Nanobody variants against Stage V sporulation protein S

This site on Stage V sporulation protein S from Paenibacillus poses a mixed chemical problem. An exposed strand offers backbone hydrogen bonds and small hydrophobic patches, but both it and the neighbouring helix carry long basic side chains that are costly to take out of water. All the structures and binding outcomes here come from computation, and none has been measured.

Target sequence: MITICRISTHSNPVDAAQRIANVIRKCGVIELQAVGDNAISKAVKAVAIAQKSIVHNVDMVCTPSFMVADSKGDKVAGMKIVVENR

Starting nanobody: DVQLVESGGGLVQPGGSLRLSCAASGFTFSSYLMGWFRQAPGKEREFIGAISSSGDQDFYAVSEWGRFTISRDNSKNTLYLQMNSLRPEDTAVYYCAADKRDGLLRESDYDYWGQGTLVTVSS

The predicted pose of the binder on its target:
């Protein structure tokens, strides 16, 4: 099962990292979605925290790609990050 | 005396929308991760999505991504599920659940459950 997690500008990267690690341990994969530079930065930080501090003996791989999201009728650029254990 | 009560279910045409509510009492709602599950006739209960205690992160099973949105209002002790572009396959009993330990994904991660509200999508 693939789980999608939205990361916002208000997300705490440490808390997000714990939830990312939990999904990786249970399912092996999570897709993160973030819109805007601040949210994207937090998503990347959360992955790095999860890899280094929380998920041991697992080599996590990230595949980033651009995505388009709707915001109040406007199309805005966003980032999709597929995080997997290897 | 924990209680979770879902409401807002009913009959809707394909392509339609519904907003489900889950009213919570008897526990500190703002300290729990909240989830939505559904069970179609003859099937196992499946994860739809979840929202963190503060509401700053939400999670979705990919099969429903883009159509469903989870939100919460901690001042009203209420969890919501907005369902758009409904299909006959969405016909199920919808359950809200509360998860103290941030397990997030499995039925067994959730401590408290509502009784469910029936959603019927009929062509």
């Amino acid at each position: 099962m693939i789980t999608i997690c939205r990361i916002s500008t208000h997300s705490n990267p440490v808390d997000a990292a714990q939830r990312i690690a939990n999904v990786i341990r249970k399912c092996g994969v999570i897709e993160l979605q973030a819109v805007g530079d601040n949210a994207i930065s937090k998503a990347v930080k959360a992955v790095a925290i999860a890899q280094k501090s929380i998920v041991h003996n697992v080599d996590m791989v990230c595949t980033p790609s651009f995505m388009v999201a709707d915001s109040k009728g406007d199309k805005v650029a966003g980032m999709k990050i597929v995080v997997e254990n290897r | 005396d924990v209680q979770l009560v879902e409401s807002g279910g009913g009959l809707v045409q394909p392509g339609g929308s519904l907003r489900l509510s889950c009213a919570a009492s008897g526990f500190t709602f703002s300290s729990y991760l909240m989830g939505w599950f559904r069970q179609a006739p003859g099937k196992e209960r499946e994860f739809i999505g979840a929202i963190s205690s503060s509401g700053d992160q939400d999670f979705y099973a990919v099969s429903e991504w883009g159509r469903f949105t989870i939100s919460r209002d901690n001042s009203k002790n209420t969890l919501y599920l907005q369902m758009n572009s409904l299909r006959p396959e969405d016909t199920a009993v919808y359950y809200c659940a509360a998860d103290k330990r941030d397990g997030l994904l499995r039925e067994s991660d959730y401590d408290y459950w509502g009784q469910g509200t029936l959603v019927t999508v009929s062509s």

Numbering runs sequentially along each chain and follows no antibody scheme. In the starting model, the nanobody's CDR2 and the framework just after it pair with the target backbone from Ile2 to Arg6, while CDR3 lies against the target helix bearing Arg19 and Lys26. Each step makes one nanobody mutation in the baseline, the best design so far, and is judged against it.

Step 1. Phe59→Met in CDR2 is inferior by the score. Methionine reaches the same target residues as the ring, Thr3, Cys5 and Arg19, and binder Asp56 gains contact with target His10. The contacts alone do not explain the drop, though a flat, rigid ring may fill this space better.

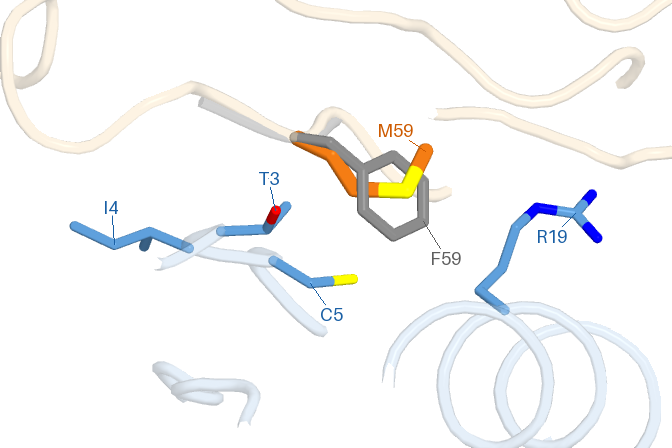
Phe59→Met beside target Thr3, Cys5 and Arg19, with the old side chain gray, the new one orange and target residues blue. Only one of the repeated predictions is pictured each time, with dashes for its possible hydrogen bonds; the discussion ignores those that don't recur across predictions.

Step 2. Ser52→Trp in CDR2 is far inferior by the score. Serine only grazes target Arg19, and with tryptophan the complex cannot be modelled reliably. There is probably too little room for an indole.

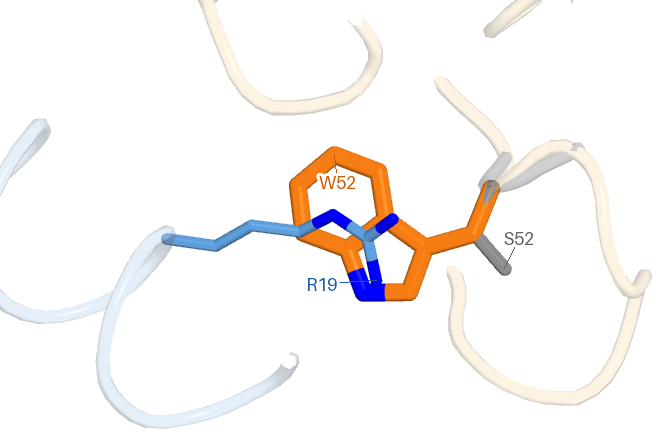
Ser52→Trp laid onto the earlier pose, beside target Arg19.

Step 3. Leu105→Pro in CDR3 scores as far inferior. Leucine rests on target Thr3, Val23 and Lys26, spanning strand and helix, whereas the variant has no dependable placement. Proline plausibly both shortens that hydrophobic bridge and distorts the loop.

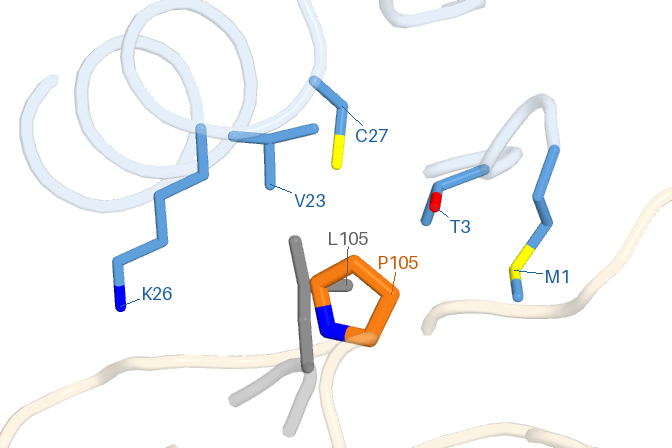
Leu105→Pro with target Thr3, Val23 and Lys26.

Step 4. Phe59→Leu is inferior by the score. Leucine keeps target Thr3 and Cys5 but loses Arg19. Elsewhere, binder Leu105 leaves target Thr3 and binder Asp56 picks up target His10. Taken with methionine, this suggests that position 59 benefits from an aromatic face as well as hydrophobicity.

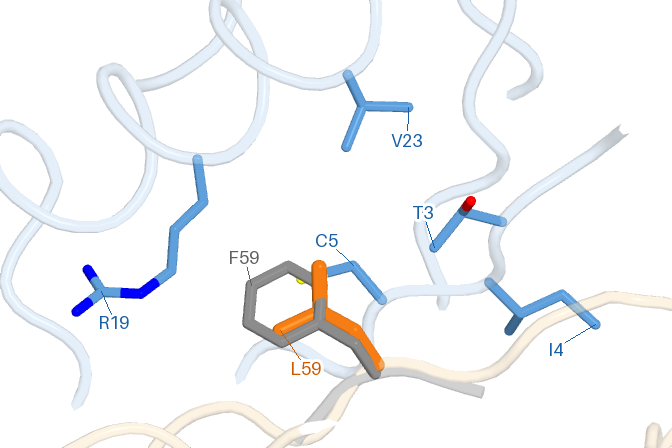
Phe59→Leu with target Thr3, Cys5, Arg19 and Val23.

Step 5. Asp56→Thr in CDR2 comes out far inferior. Aspartate lies against target Ser11, hydrogen-bonding to it through the main chain and to the backbone of target Asn12 through the side chain. The variant's binding geometry is uncertain, so loss of the Asn12 bond is only a possible cause.

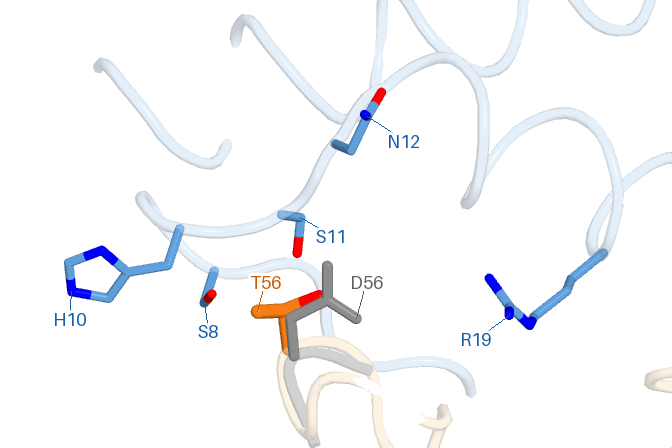
Asp56→Thr with target Ser8, His10, Ser11 and Asn12.

Step 6. Gly103→Asp in CDR3 is far inferior by the score. The glycine backbone hydrogen-bonds to target Asn22 and Lys26, and no credible complex emerges with aspartate. Despite the positive charge nearby, such a close approach may leave no space for a side chain.

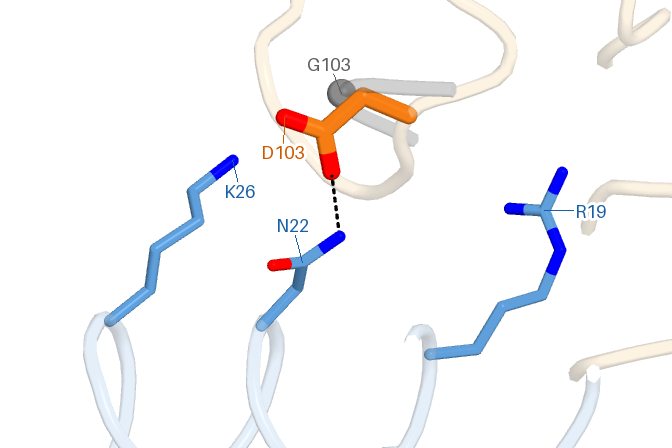
Gly103→Asp with target Arg19, Asn22 and Lys26.

Step 7. Gln57→Asp in CDR2 gives a far inferior score. Glutamine touches target Ala16 and hydrogen-bonds to Arg19, while the variant cannot be placed with confidence. An acid should suit arginine, but aspartate is one methylene shorter and may not reach.

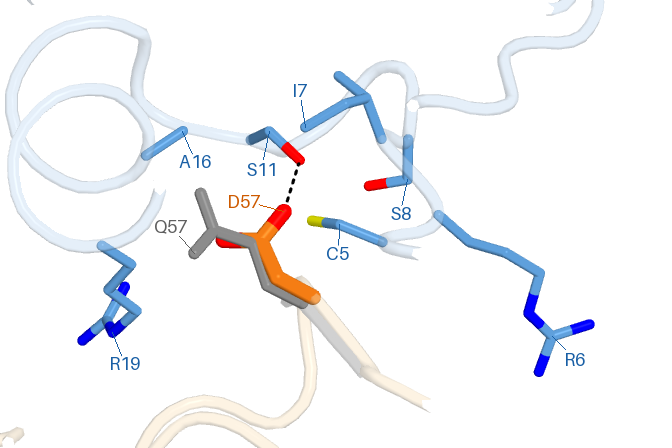
Gln57→Asp with target Cys5, Ser11, Ala16 and Arg19.

Step 8. Gln57→Phe is far inferior by the score. No trustworthy arrangement results. The ring cannot replace glutamine's hydrogen bond to target Arg19, and it probably crowds the space over target Ala16.

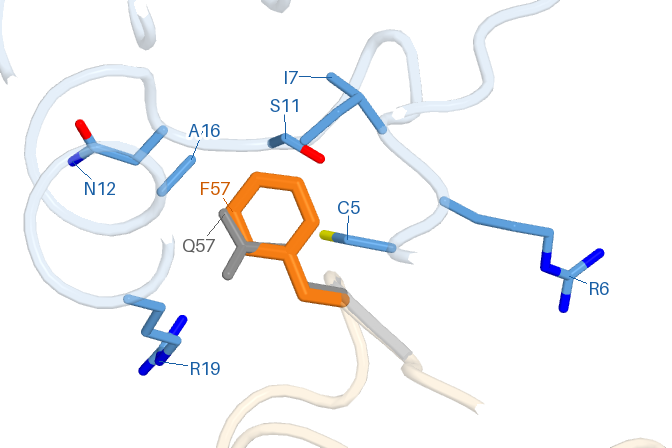
Gln57→Phe laid onto the earlier pose, near target Ser11, Ala16 and Arg19.

Step 9. Gln57→Glu is superior by the score and enters the baseline. Glutamate keeps target Ala16, turns the Arg19 hydrogen bond into a salt bridge, and adds contact with Cys5 and a hydrogen bond to Ser11. Binder Asp56 gains target Ser8 and His10, although binder Leu105 loses target Thr3. The likely advantage is a complementary charge delivered at glutamine's length.

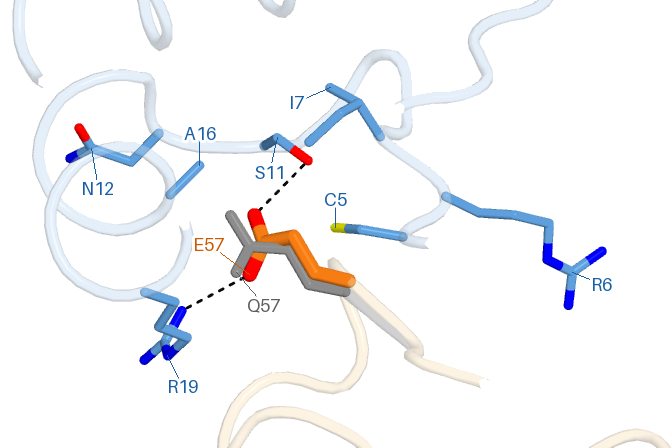
Gln57→Glu with target Cys5, Ser11, Ala16 and Arg19.

Step 10. Asp109→Tyr in CDR3 scores as far inferior. Aspartate forms a salt bridge with target Lys26, and the tyrosine variant finds no convincing fit. Lost charge pairing is the simplest reading.

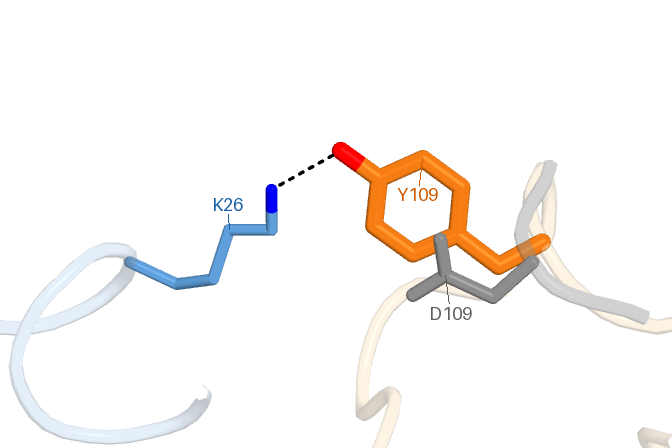
Asp109→Tyr with target Lys26.

Step 11. Glu57→Lys is far inferior by the score. It removes the carboxylate that engages target Ser11 and Arg19, and the modelled complex becomes unreliable. The arginine presumably repels the new positive charge.

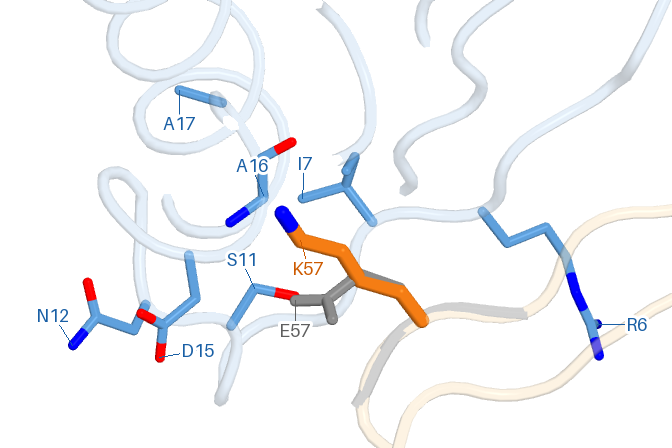
Glu57→Lys laid onto the earlier pose, near target Ser11, Asn12 and Ala16.

Step 12. Asp56→Thr, now beside Glu57, is about level by the score, and aspartate stays. Threonine preserves the contacts with target Ser8, His10 and Ser11 and adds a bond between its backbone and that of Ser8. The contrast with step 5 shows that context matters. Here Asp56 hydrogen-bonds only through its backbone, and Glu57 may anchor the loop well enough to make that side chain replaceable.

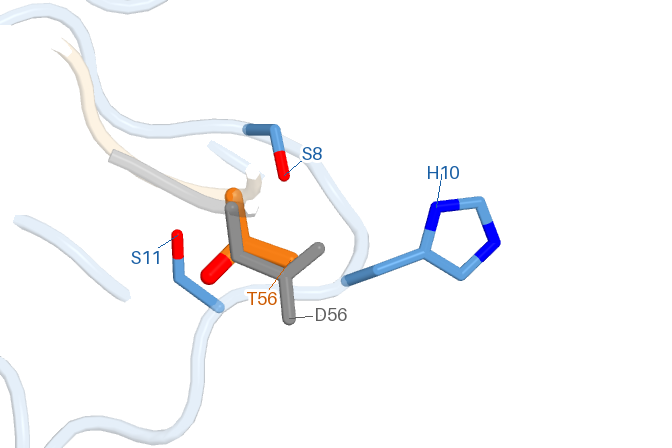
Asp56→Thr with target Ser8, His10 and Ser11.

Step 13. Leu104→Glu in CDR3 proves far inferior by the score. Leucine only brushes target Arg19 and Val23, yet the variant has no well-defined position on the target. Such light contacts explain little, but leucine may support the loop in a way that a charged residue cannot.

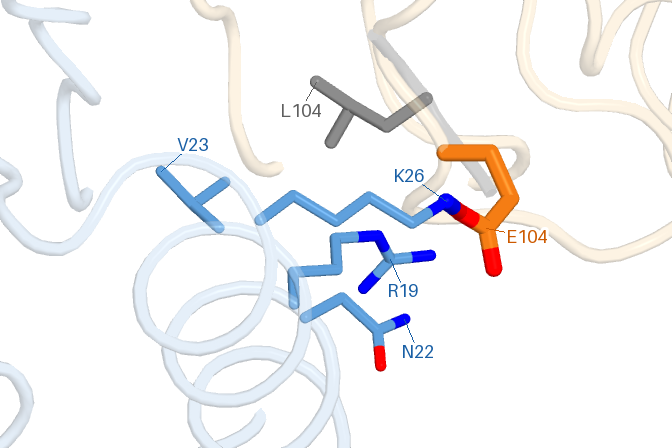
Leu104→Glu with target Arg19, Asn22, Val23 and Lys26.

Step 14. Glu107→Pro in CDR3 is superior by the score and is carried forward. Neither residue makes consistent contact with the target, so the interface offers no direct explanation. Proline may stiffen the loop in a useful shape.

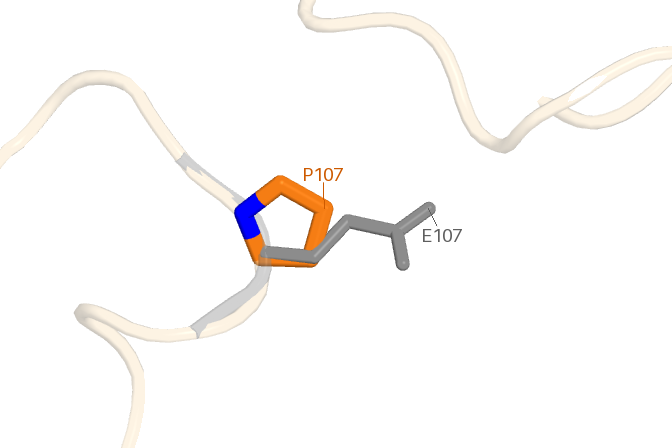
Glu107→Pro, with no target residue near enough to draw.

Step 15. Asp58→Gln in CDR2 leaves the score essentially unchanged, and the baseline stands. The salt bridge to target Arg6 disappears, while packing and backbone pairing with that residue remain. This charge pair appears to contribute little.

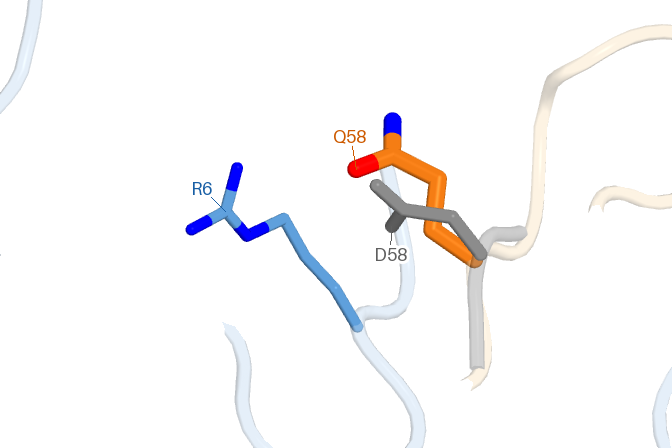
Asp58→Gln with target Arg6.

Step 16. Leu104→Ile scores as superior and joins the baseline. Where leucine skims target Arg19 and Val23, isoleucine settles against Arg19. Branching nearer the backbone probably presents the hydrophobic surface better to the arginine's aliphatic stem.

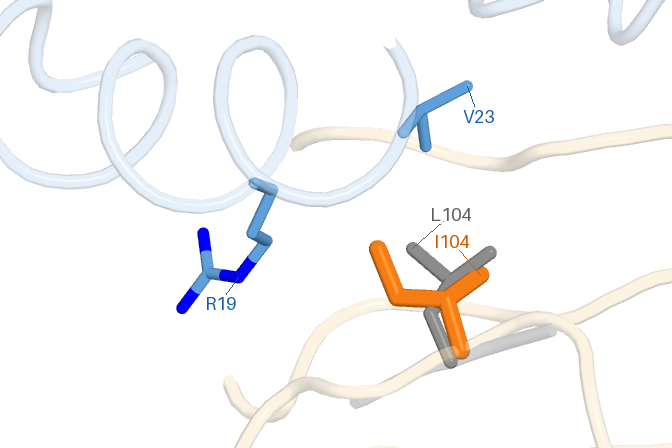
Leu104→Ile with target Arg19 and Val23.

Step 17. Asp109→Ser is far inferior by the score. The salt bridge to target Lys26 goes, binder Gly103 loses its hydrogen bond to that lysine, and binder Leu105 parts from target Val23 and Lys26. Together with the tyrosine result, this suggests that the carboxylate holds the lysine where the rest of CDR3 can use it.

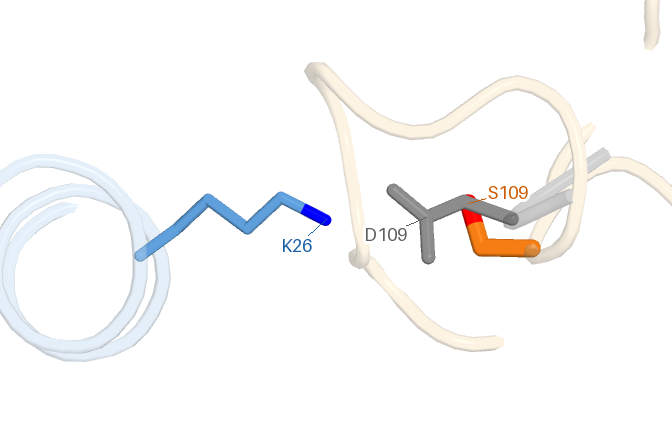
Asp109→Ser with target Lys26.

Step 18. Asp58→Glu scores on a par with the baseline and is not kept. Backbone pairing and the salt bridge with target Arg6 survive, but the packing does not. Binder Asp56 trades backbone bonds to target Ser8 and Ser11 for a side-chain bond to Ser8, and binder Phe59 gains target Val23. The backbone pairing, shared by all three residues at position 58, seems to be what counts.

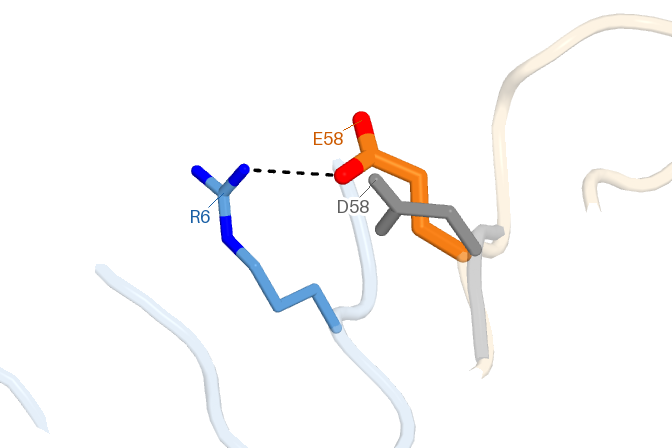
Asp58→Glu with target Arg6.

The best design of the series comes from step 16 and carries Gln57→Glu, Leu104→Ile and Glu107→Pro. It is far superior to the start by the score, and its interface is predicted with confidence.

Final nanobody: DVQLVESGGGLVQPGGSLRLSCAASGFTFSSYLMGWFRQAPGKEREFIGAISSSGDEDFYAVSEWGRFTISRDNSKNTLYLQMNSLRPEDTAVYYCAADKRDGILRPSDYDYWGQGTLVTVSS

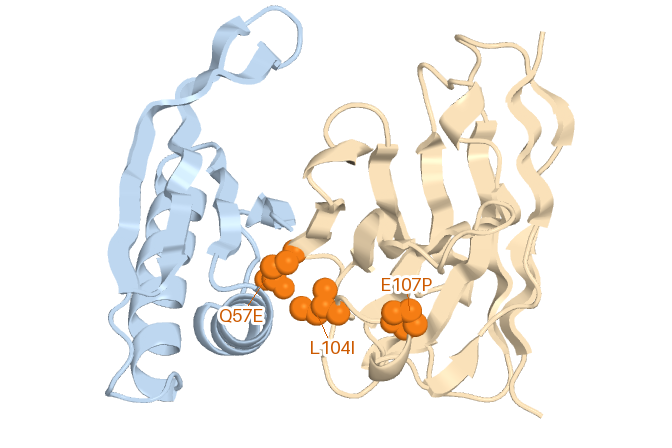
The whole final complex, with the target pale blue, the nanobody pale orange and the side chains that differ from the start as orange spheres.

The predictions favor a binder that pairs with the target's exposed strand and meets the helix's basic residues with well-placed acids. Binder Asp58, Tyr60 and Val62 supply the backbone pairing, with Trp65 covering target Ile4, Arg6 and Gln33. Of these, only position 58 is varied, and it accepts glutamine or glutamate. Charge matters more toward the helix, where the models favor glutamate at binder position 57 for target Arg19 and aspartate at 109 for target Lys26. Binder Asp102 also pairs with Arg19 but is untested.

Around those salt bridges, the favored binder has an aromatic ring at 59, isoleucine at 104 and leucine at 105, with small residues at 52 and 103 and proline just off the interface at 107. The predictions argue against a short, aromatic or positive side chain at 57, tryptophan at 52, an acid at 103 or 104, proline at 105 and loss of the acid at 109. Threonine at 56 is tolerated beside Glu57 but not Gln57. Even on this basic surface, added negative charge is predicted to help only where its position and reach fit.